Client: My target is release factor glutamine methyltransferase: MRVISGKAKGHKLKTIEGFQTRPTTDRIKETLFNMIAFDLPQCQFLDLFSGSGAIGIEALSRGAQQCIFVEKSKKACEIIIENLEHTKLQQYAVLLQKDVEEALSLLKLQQKKFDIIFLDPPYQSVLAEEVCSKIVEYGLLKQQGYIIWERSAQIQRKEICGLNMVKEKNYKTTVMTFLALEEKEV

My starting binder is a nanobody: QVQLQESGGGLVQAGGSLRLSCAASEHLDSFLILGWFRQAPGKEREFVAAIITSTGSTYYADSVKGRFTISRDNAKRTQYLQMSSLKPEDTAVYYCAASQILNLKLPPADYLYWGQGTQVTVSS

Backbone model:
Amino acid sequence: MRVISGKAKGHKLKTIEGFQTRPTTDRIKETLFNMIAFDLPQCQFLDLFSGSGAIGIEALSRGAQQCIFVEKSKKACEIIIENLEHTKLQQYAVLLQKDVEEALSLLKLQQKKFDIIFLDPPYQSVLAEEVCSKIVEYGLLKQQGYIIWERSAQIQRKEICGLNMVKEKNYKTTVMTFLALEEKEV
Amino acid sequence: QVQLQESGGGLVQAGGSLRLSCAASEHLDSFLILGWFRQAPGKEREFVAAIITSTGSTYYADSVKGRFTISRDNAKRTQYLQMSSLKPEDTAVYYCAASQILNLKLPPADYLYWGQGTQVTVSS
């Protein structure tokens, strides 16, 4: 997998052990970042379930002011660190070696707010709903911000209190769902 | 829980050297980053040095770069701060720190575990 554009364009990224296929992921990443390109400069980006950090690193390369990476796995955190140092983006990164619930609680305590929050959880339907509900409850999304939820096309999207779907893109087996804060009534 | 204990502080003449040690109750690789901070009387705690456990990369405050060296010994669960060419303005309480949060802007708030501190006094 490579950084597609920006400050670190062309740098190869280490991947988590056990991933062997990358062409579809690179294409989806390119399409996603082309859609959000205008929102990236100077943005506050949150990469939940970061894995190798490929999403957050692309955001930093394209001008995000900061990316916070959340990853519970020590081995994945080590890969994120190596990738950040190789791309020379480490000064713009914060890495939380925590499960997502602990990380969201800490970010609430620190009064953090994000322009873009990305999530690709391993148990997408149930965990994604819980995470999105916590994001709303904890006030972690800026008023003009949005959540990007990557899921399998076979997983049915459920409504999430406090969030509206504002855009959805389908790529055969993958769906990217964009969620924004509901406008308050009365 | 995680415990950090500094040792090696003391009184030293300007131009002298001192090595601080920080023993941890856990293996050092259970943290993402290890560091040293210092606090002079009436001042805020300030960053001194850090080392990333997985890569060994080191970072230093401009005021100590070239004079201080952070290192570690995983077998002894100990990190070190070797201080040389000491100046009176290096006088402070020195704290070791460790975290599972990595932030290279190195604010004290992102360090989860702290030692009790050891006094370093540099006389002229």

Where do they meet?

Consultant: The site combines a target helix carrying E78, I81 and E85 with a target strand running from A93 to Q97. The binder's CDR3 pairs with that strand through backbone hydrogen bonds, Q100 to target Q97 and L102 to target L95. CDR2 covers the helix, while CDR1 reaches the strand and target K74. Numbering is sequential along each chain, not an antibody scheme. All structures and binding effects here come from computer modelling, not measurement.

Client: What does the binder substitution Y59F do? In CDR2, Y59 only grazes target E85 and Q90.

Consultant: It is predicted to be tolerated. F59 makes no lasting target contact, so the tyrosine hydroxyl seems dispensable. With nothing gained, the starting design remains the running best.

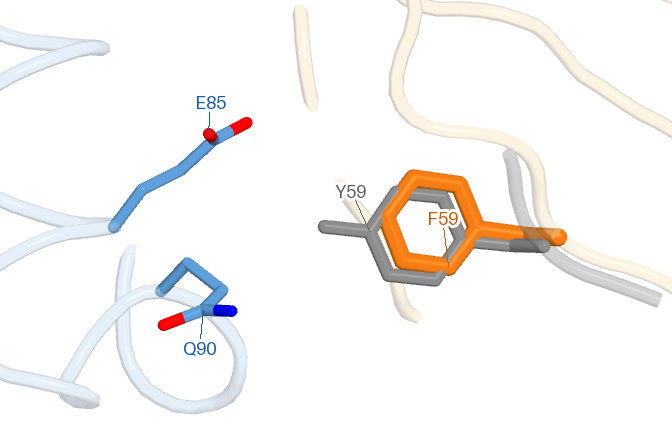
Y59F near target E85 and Q90, with the old side chain gray, the new one orange and target residues blue. Throughout, dashed lines are the polar contacts of just the one model drawn; a bond that most other predictions lack is treated as absent in the text.

Client: What about F31V/I52L/L104Y? F31 in CDR1 has no stable contact, I52 in CDR2 rests on target I81, and L104 in CDR3 on target Q90.

Consultant: Predicted affinity is about unchanged, and the variant is not kept. Y104 stays against target Q90 and hydrogen bonds to target E85, but binder T55 loses its hold on that glutamate. L52 and V31 only brush the target. Gains and losses may cancel.

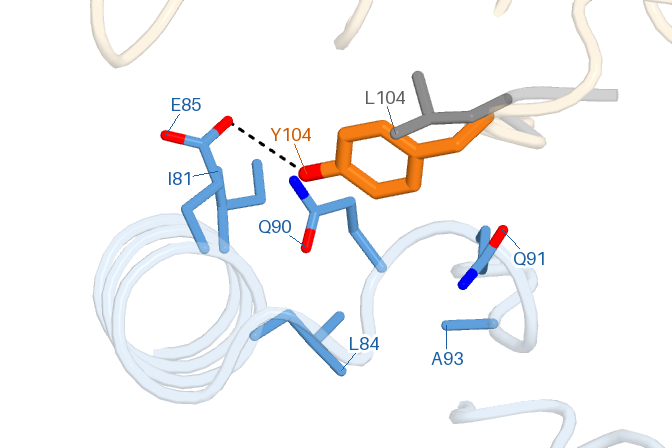
L104Y with target residues including E85 and Q90.

Client: And S57P/L102I/L104T? S57 in CDR2 hydrogen bonds to target E85, L102 lies against target I81 while pairing with the strand, and L104 meets target Q90.

Consultant: The modelled interface deteriorates sharply. The binder has no reliable placement, so new contacts cannot be read. Proline removes a hydrogen bond donor, and the other substitutions put branching next to the CDR3 backbone; any of them could be responsible.

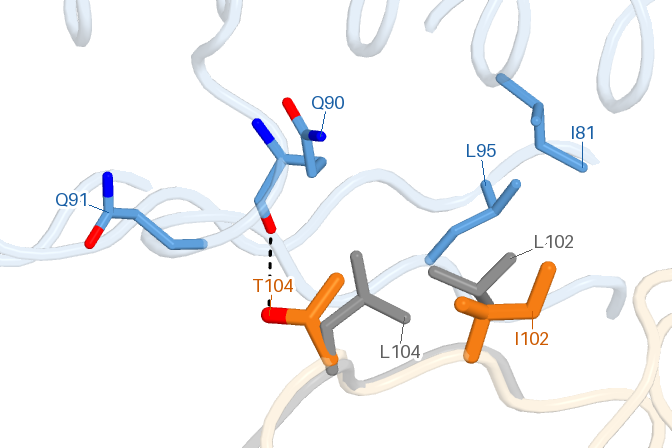
L102I and L104T with target I81, Q90, Q91 and L95.

Client: How does D29E/S30A/L32Q fare in CDR1? D29 makes a backbone hydrogen bond with target K74, S30 skims target K74 and Q97, and L32 sits against target L95 and Q97.

Consultant: It is predicted to be severely damaging, and the binding geometry becomes uncertain. A polar glutamine may suit the hydrophobic target L95 poorly, though its effect is not separated from the others.

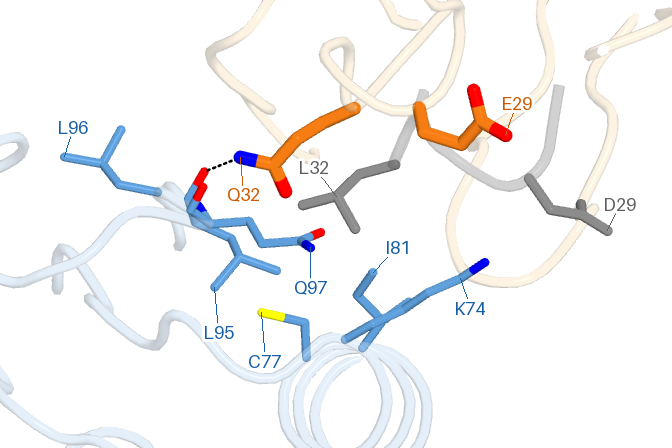
L32Q and D29E with target residues including K74, L95 and Q97.

Client: What happens with S30R/L32D/L102F? S30 lies near target K74, L32 covers target L95, and L102 contacts target I81.

Consultant: Predicted affinity decreases greatly, leaving no trustworthy pose. Burying aspartate's charge against a target leucine is a plausible cost, but this variant cannot tell us about each substitution alone.

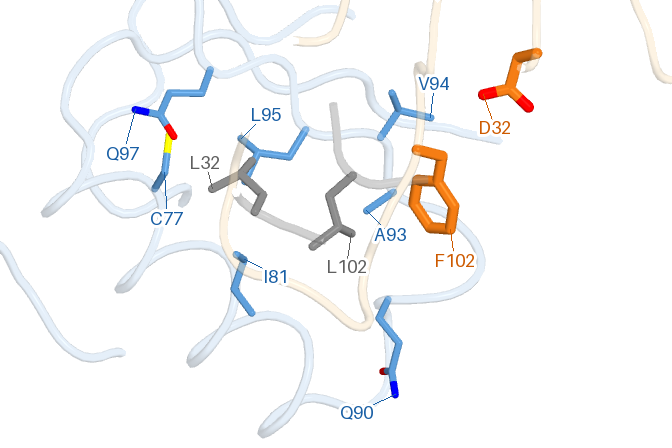
L102F and L32D with target residues including I81, Q90 and L95.

Client: How about F31N/N103Y/L104P? F31 has no regular partner, while N103 and L104 in CDR3 lean on target V94 and Q90, respectively.

Consultant: This combination is predicted to be very damaging, and no dependable arrangement emerges. Proline restricts the backbone and tyrosine adds bulk, so either might disturb the neighboring strand pairing.

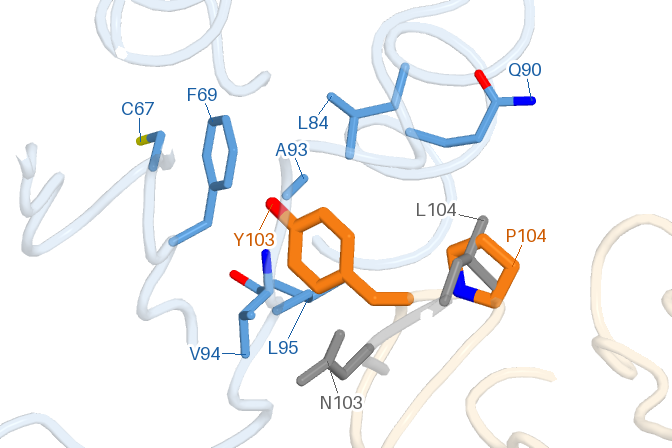
N103Y and L104P, overlaid on the running best's pose, near target Q90, A93 and V94.

Client: What does L32M do alone, given the leucine's contacts with target L95 and Q97?

Consultant: The modelled interface deteriorates markedly. M32 keeps those partners and also reaches target I81, while binder I101 loses target K98. The contacts hardly explain so large a drop. Perhaps a branched side chain fits better than a long, flexible one; hydrophobicity alone seems insufficient.

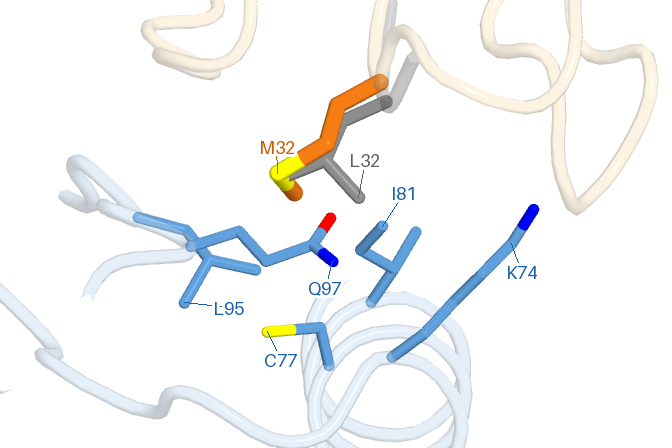
L32M with target residues including I81, L95 and Q97.

Client: And L32D/L102I? These leucines lie against target L95 and I81, respectively.

Consultant: Predicted affinity decreases steeply, and the binder cannot be placed with confidence. Each substitution has appeared in another damaging combination, so neither is isolated. Given the sensitivity to methionine at binder position 32, I suspect the aspartate.

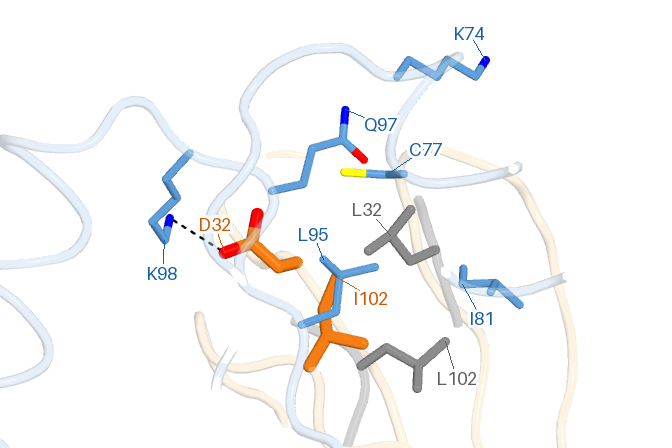
L102I and L32D with target residues including I81, L95 and Q97.

Client: What about T55F/S57G in CDR2? Both original hydroxyl-bearing residues hydrogen bond to target E85.

Consultant: The pair is predicted to be damaging. F55 spreads over target I81, E82 and E85, but G57 makes no stable contact, the hydrogen bonds disappear, and binder I52 leaves target I81. An aromatic surface probably cannot replace donors to a carboxylate.

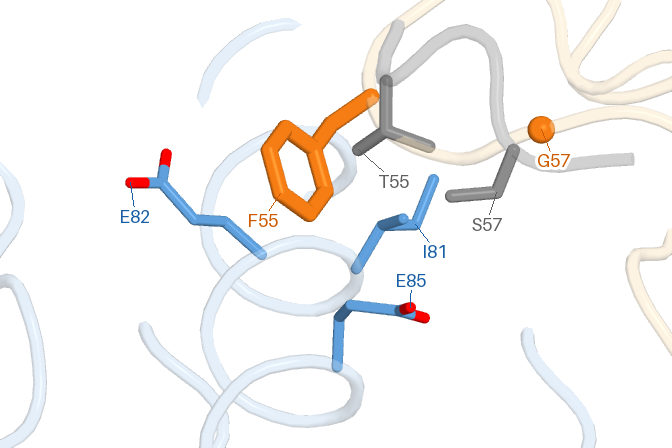
T55F and S57G with target I81, E82 and E85.

Client: What follows from I101S? This CDR3 isoleucine nestles against target L96 and K98.

Consultant: There is a large decrease in predicted affinity. S101 only skims target L95 and L96, and new hydrogen bonds from binder Y59 to target E85 and Q90 do not compensate. Serine is probably too small and polar to cover this part of the strand.

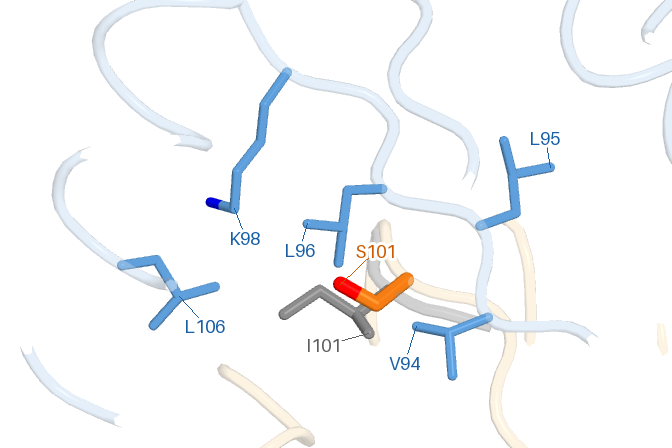
I101S with target residues including L95, L96 and K98.

Client: And S54A? In CDR2, S54 sits against target E78.

Consultant: Predicted affinity increases, and S54A enters the running best. A54 keeps target E78 and adds target I81, while binder Q100 settles against target Q97. In this setting, a methyl group may suit the edge of the hydrophobic patch.

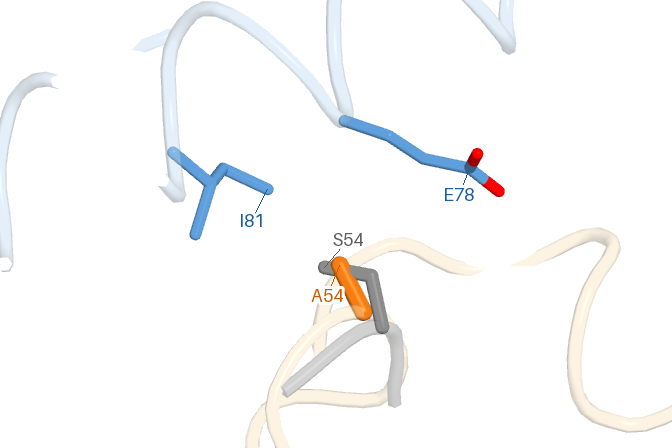
S54A with target E78 and I81.

Client: What does S30I/D110S do on that background? S30 lightly touches target K74 and Q97, and D110 in CDR3 grazes target Q110.

Consultant: The modelled interface deteriorates, so neither is kept. I30 remains marginal, S110 has no persistent contact, and binder A54 loses target I81. The isoleucine may add hydrophobic surface without burying it, but such faint contacts leave the cause unclear.

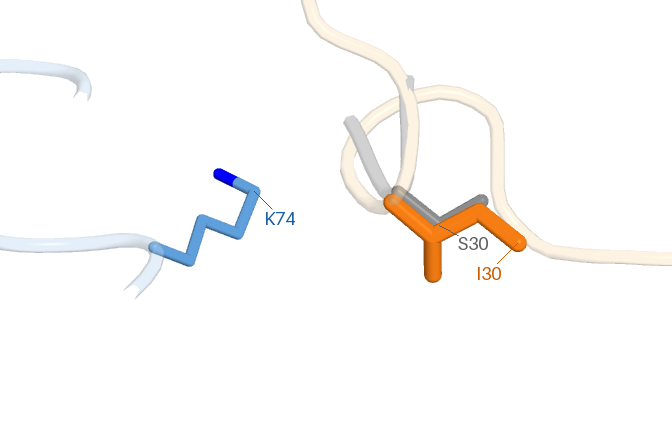
S30I with target K74.

Client: How does L102F/L112E fare in CDR3? L102 contacts target I81 and bonds to the backbone of target L95, while L112 just reaches target K98.

Consultant: It is predicted to be advantageous, and both substitutions join S54A in the running best. F102 preserves the backbone bond and lies against target I81, Q90 and L95, while E112 forms a salt bridge with target K98. Target I81 also gains binder L32 and loses binder A54. Fuller packing and charge pairing could each help, but their shares are unknown. The phenylalanine's presence here suggests that the earlier S30R/L32D/L102F loss involves its companions.

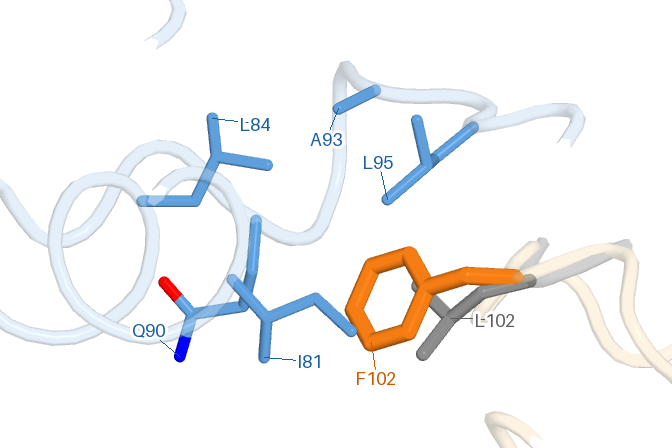
L102F with target I81, L84, Q90, A93 and L95.

Client: What about S30W/T55Y? S30 still brushes target K74 and Q97, and T55 now touches target E82 as well as hydrogen bonding to target E85.

Consultant: Predicted affinity decreases, and the running best stands. W30 only grazes target Q97, while Y55 keeps target E82 but loses target E85. As with T55F, an aromatic residue here accompanies a lost hydrogen bond, which is a plausible cause, though neither substitution appears alone.

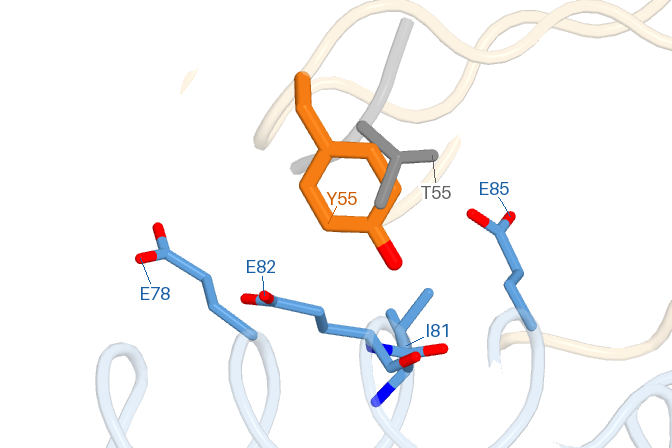
T55Y with target E78, I81, E82 and E85.

Client: And A54S/Q100N/L106F? A54 meets target E78, Q100 pairs with and rests against target Q97, and binder L106 in CDR3 has no consistent target contact.

Consultant: The modelled interface improves. This becomes the running best, restoring S54 and retaining L102F/L112E. S54 and N100 keep their predecessors' partners, F106 forms no lasting contact, and binder T55 loses target E82, so the contacts do not explain the gain. An effect on CDR3 shape is possible, and alanine at binder position 54 is evidently not required.

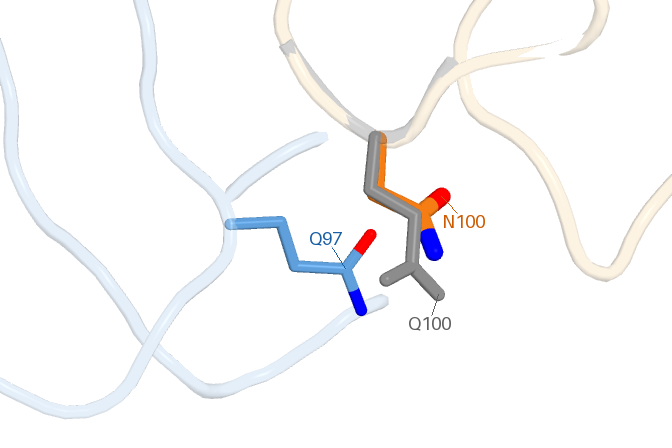
Q100N with target Q97.

Client: What does L32I do? L32 now lies against target I81, L95 and Q97.

Consultant: It is predicted to be tolerated, and the leucine stays. I32 retains only target L95, with no clear penalty. Set beside L32M, this suggests that a branched, nonpolar shape matters more than reaching extra partners.

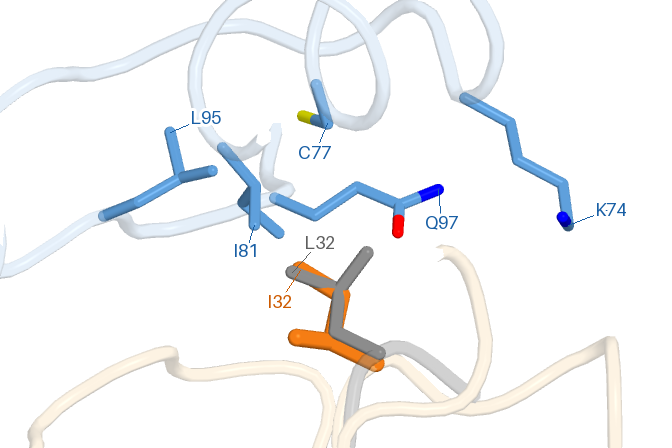
L32I with target residues including I81, L95 and Q97.

Client: How about F102M? The ring contacts target I81, Q90 and L95.

Consultant: Predicted affinity holds roughly steady, so F102 remains. M102 keeps target I81 and the backbone bond to target L95, but gives up the ring's other contacts. A sizeable hydrophobic side chain seems sufficient here, whether aromatic or not.

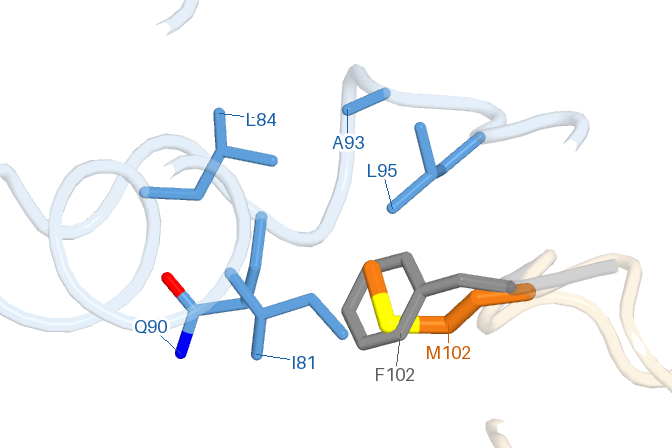
F102M with target I81, L84, Q90, A93 and L95.

Client: And S54V/T55S? S54 touches target E78, while T55 rests on target E85 and hydrogen bonds to it.

Consultant: The modelled interface is about as good as before, and the variant is not adopted. V54 reaches target E78, I81 and E82, while S55 keeps the hydrogen bond with less packing. Preserving the hydroxyl may be why this pair is tolerated.

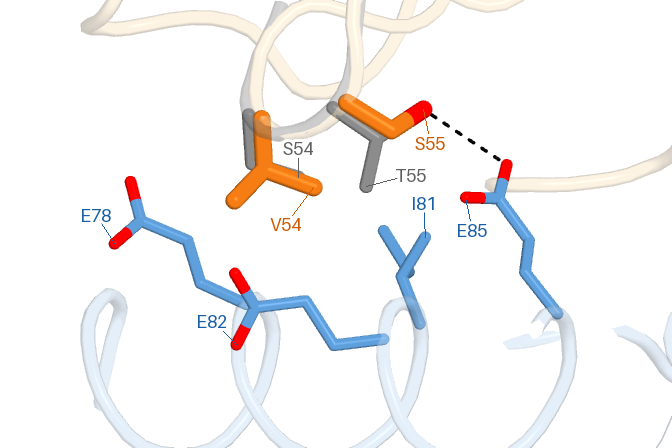
S54V and T55S with target E78, I81, E82 and E85.

Client: Which design is best overall?

Consultant: It is the one carrying Q100N/L102F/L106F/L112E relative to the start. Its predicted affinity is far higher, and its interface is modelled with confidence.

Its sequence is: QVQLQESGGGLVQAGGSLRLSCAASEHLDSFLILGWFRQAPGKEREFVAAIITSTGSTYYADSVKGRFTISRDNAKRTQYLQMSSLKPEDTAVYYCAASNIFNLKFPPADYEYWGQGTQVTVSS

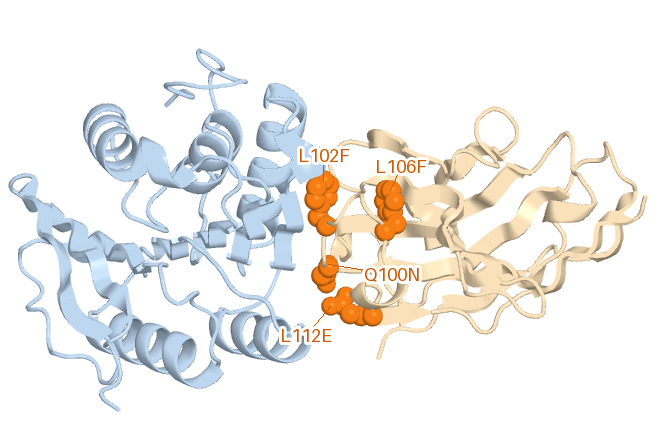
The whole final complex, with the target pale blue, the binder pale orange and side chains that differ from the start as orange spheres.

Client: What does this target want from a binder?

Consultant: The predictions favor a CDR3 whose positions 100 and 102 pair with the backbone of target Q97 and L95, surrounded by nonpolar side chains. That means leucine or isoleucine at binder position 32 against target L95, isoleucine at 101 against target L96, and phenylalanine or methionine at 102 against target I81.

Around that core, they favor small hydroxyl-bearing residues at binder positions 55 and 57 for target E85, and a glutamate at 112 for target K98, although this evidence comes from combined substitutions. Binder position 54 accepts serine, alanine or valine, depending on context. Binder N100 and F106 belong to the best design without a clear individual role.

The predictions argue most directly against methionine at binder position 32 and serine at 101. More tentatively, they discourage polar or charged residues at 32, aromatics at 55, bulky residues at 30, and proline at 57 or 104. Extra contacts alone are a poor guide to predicted affinity; matching the shape and chemistry of each patch appears to matter more.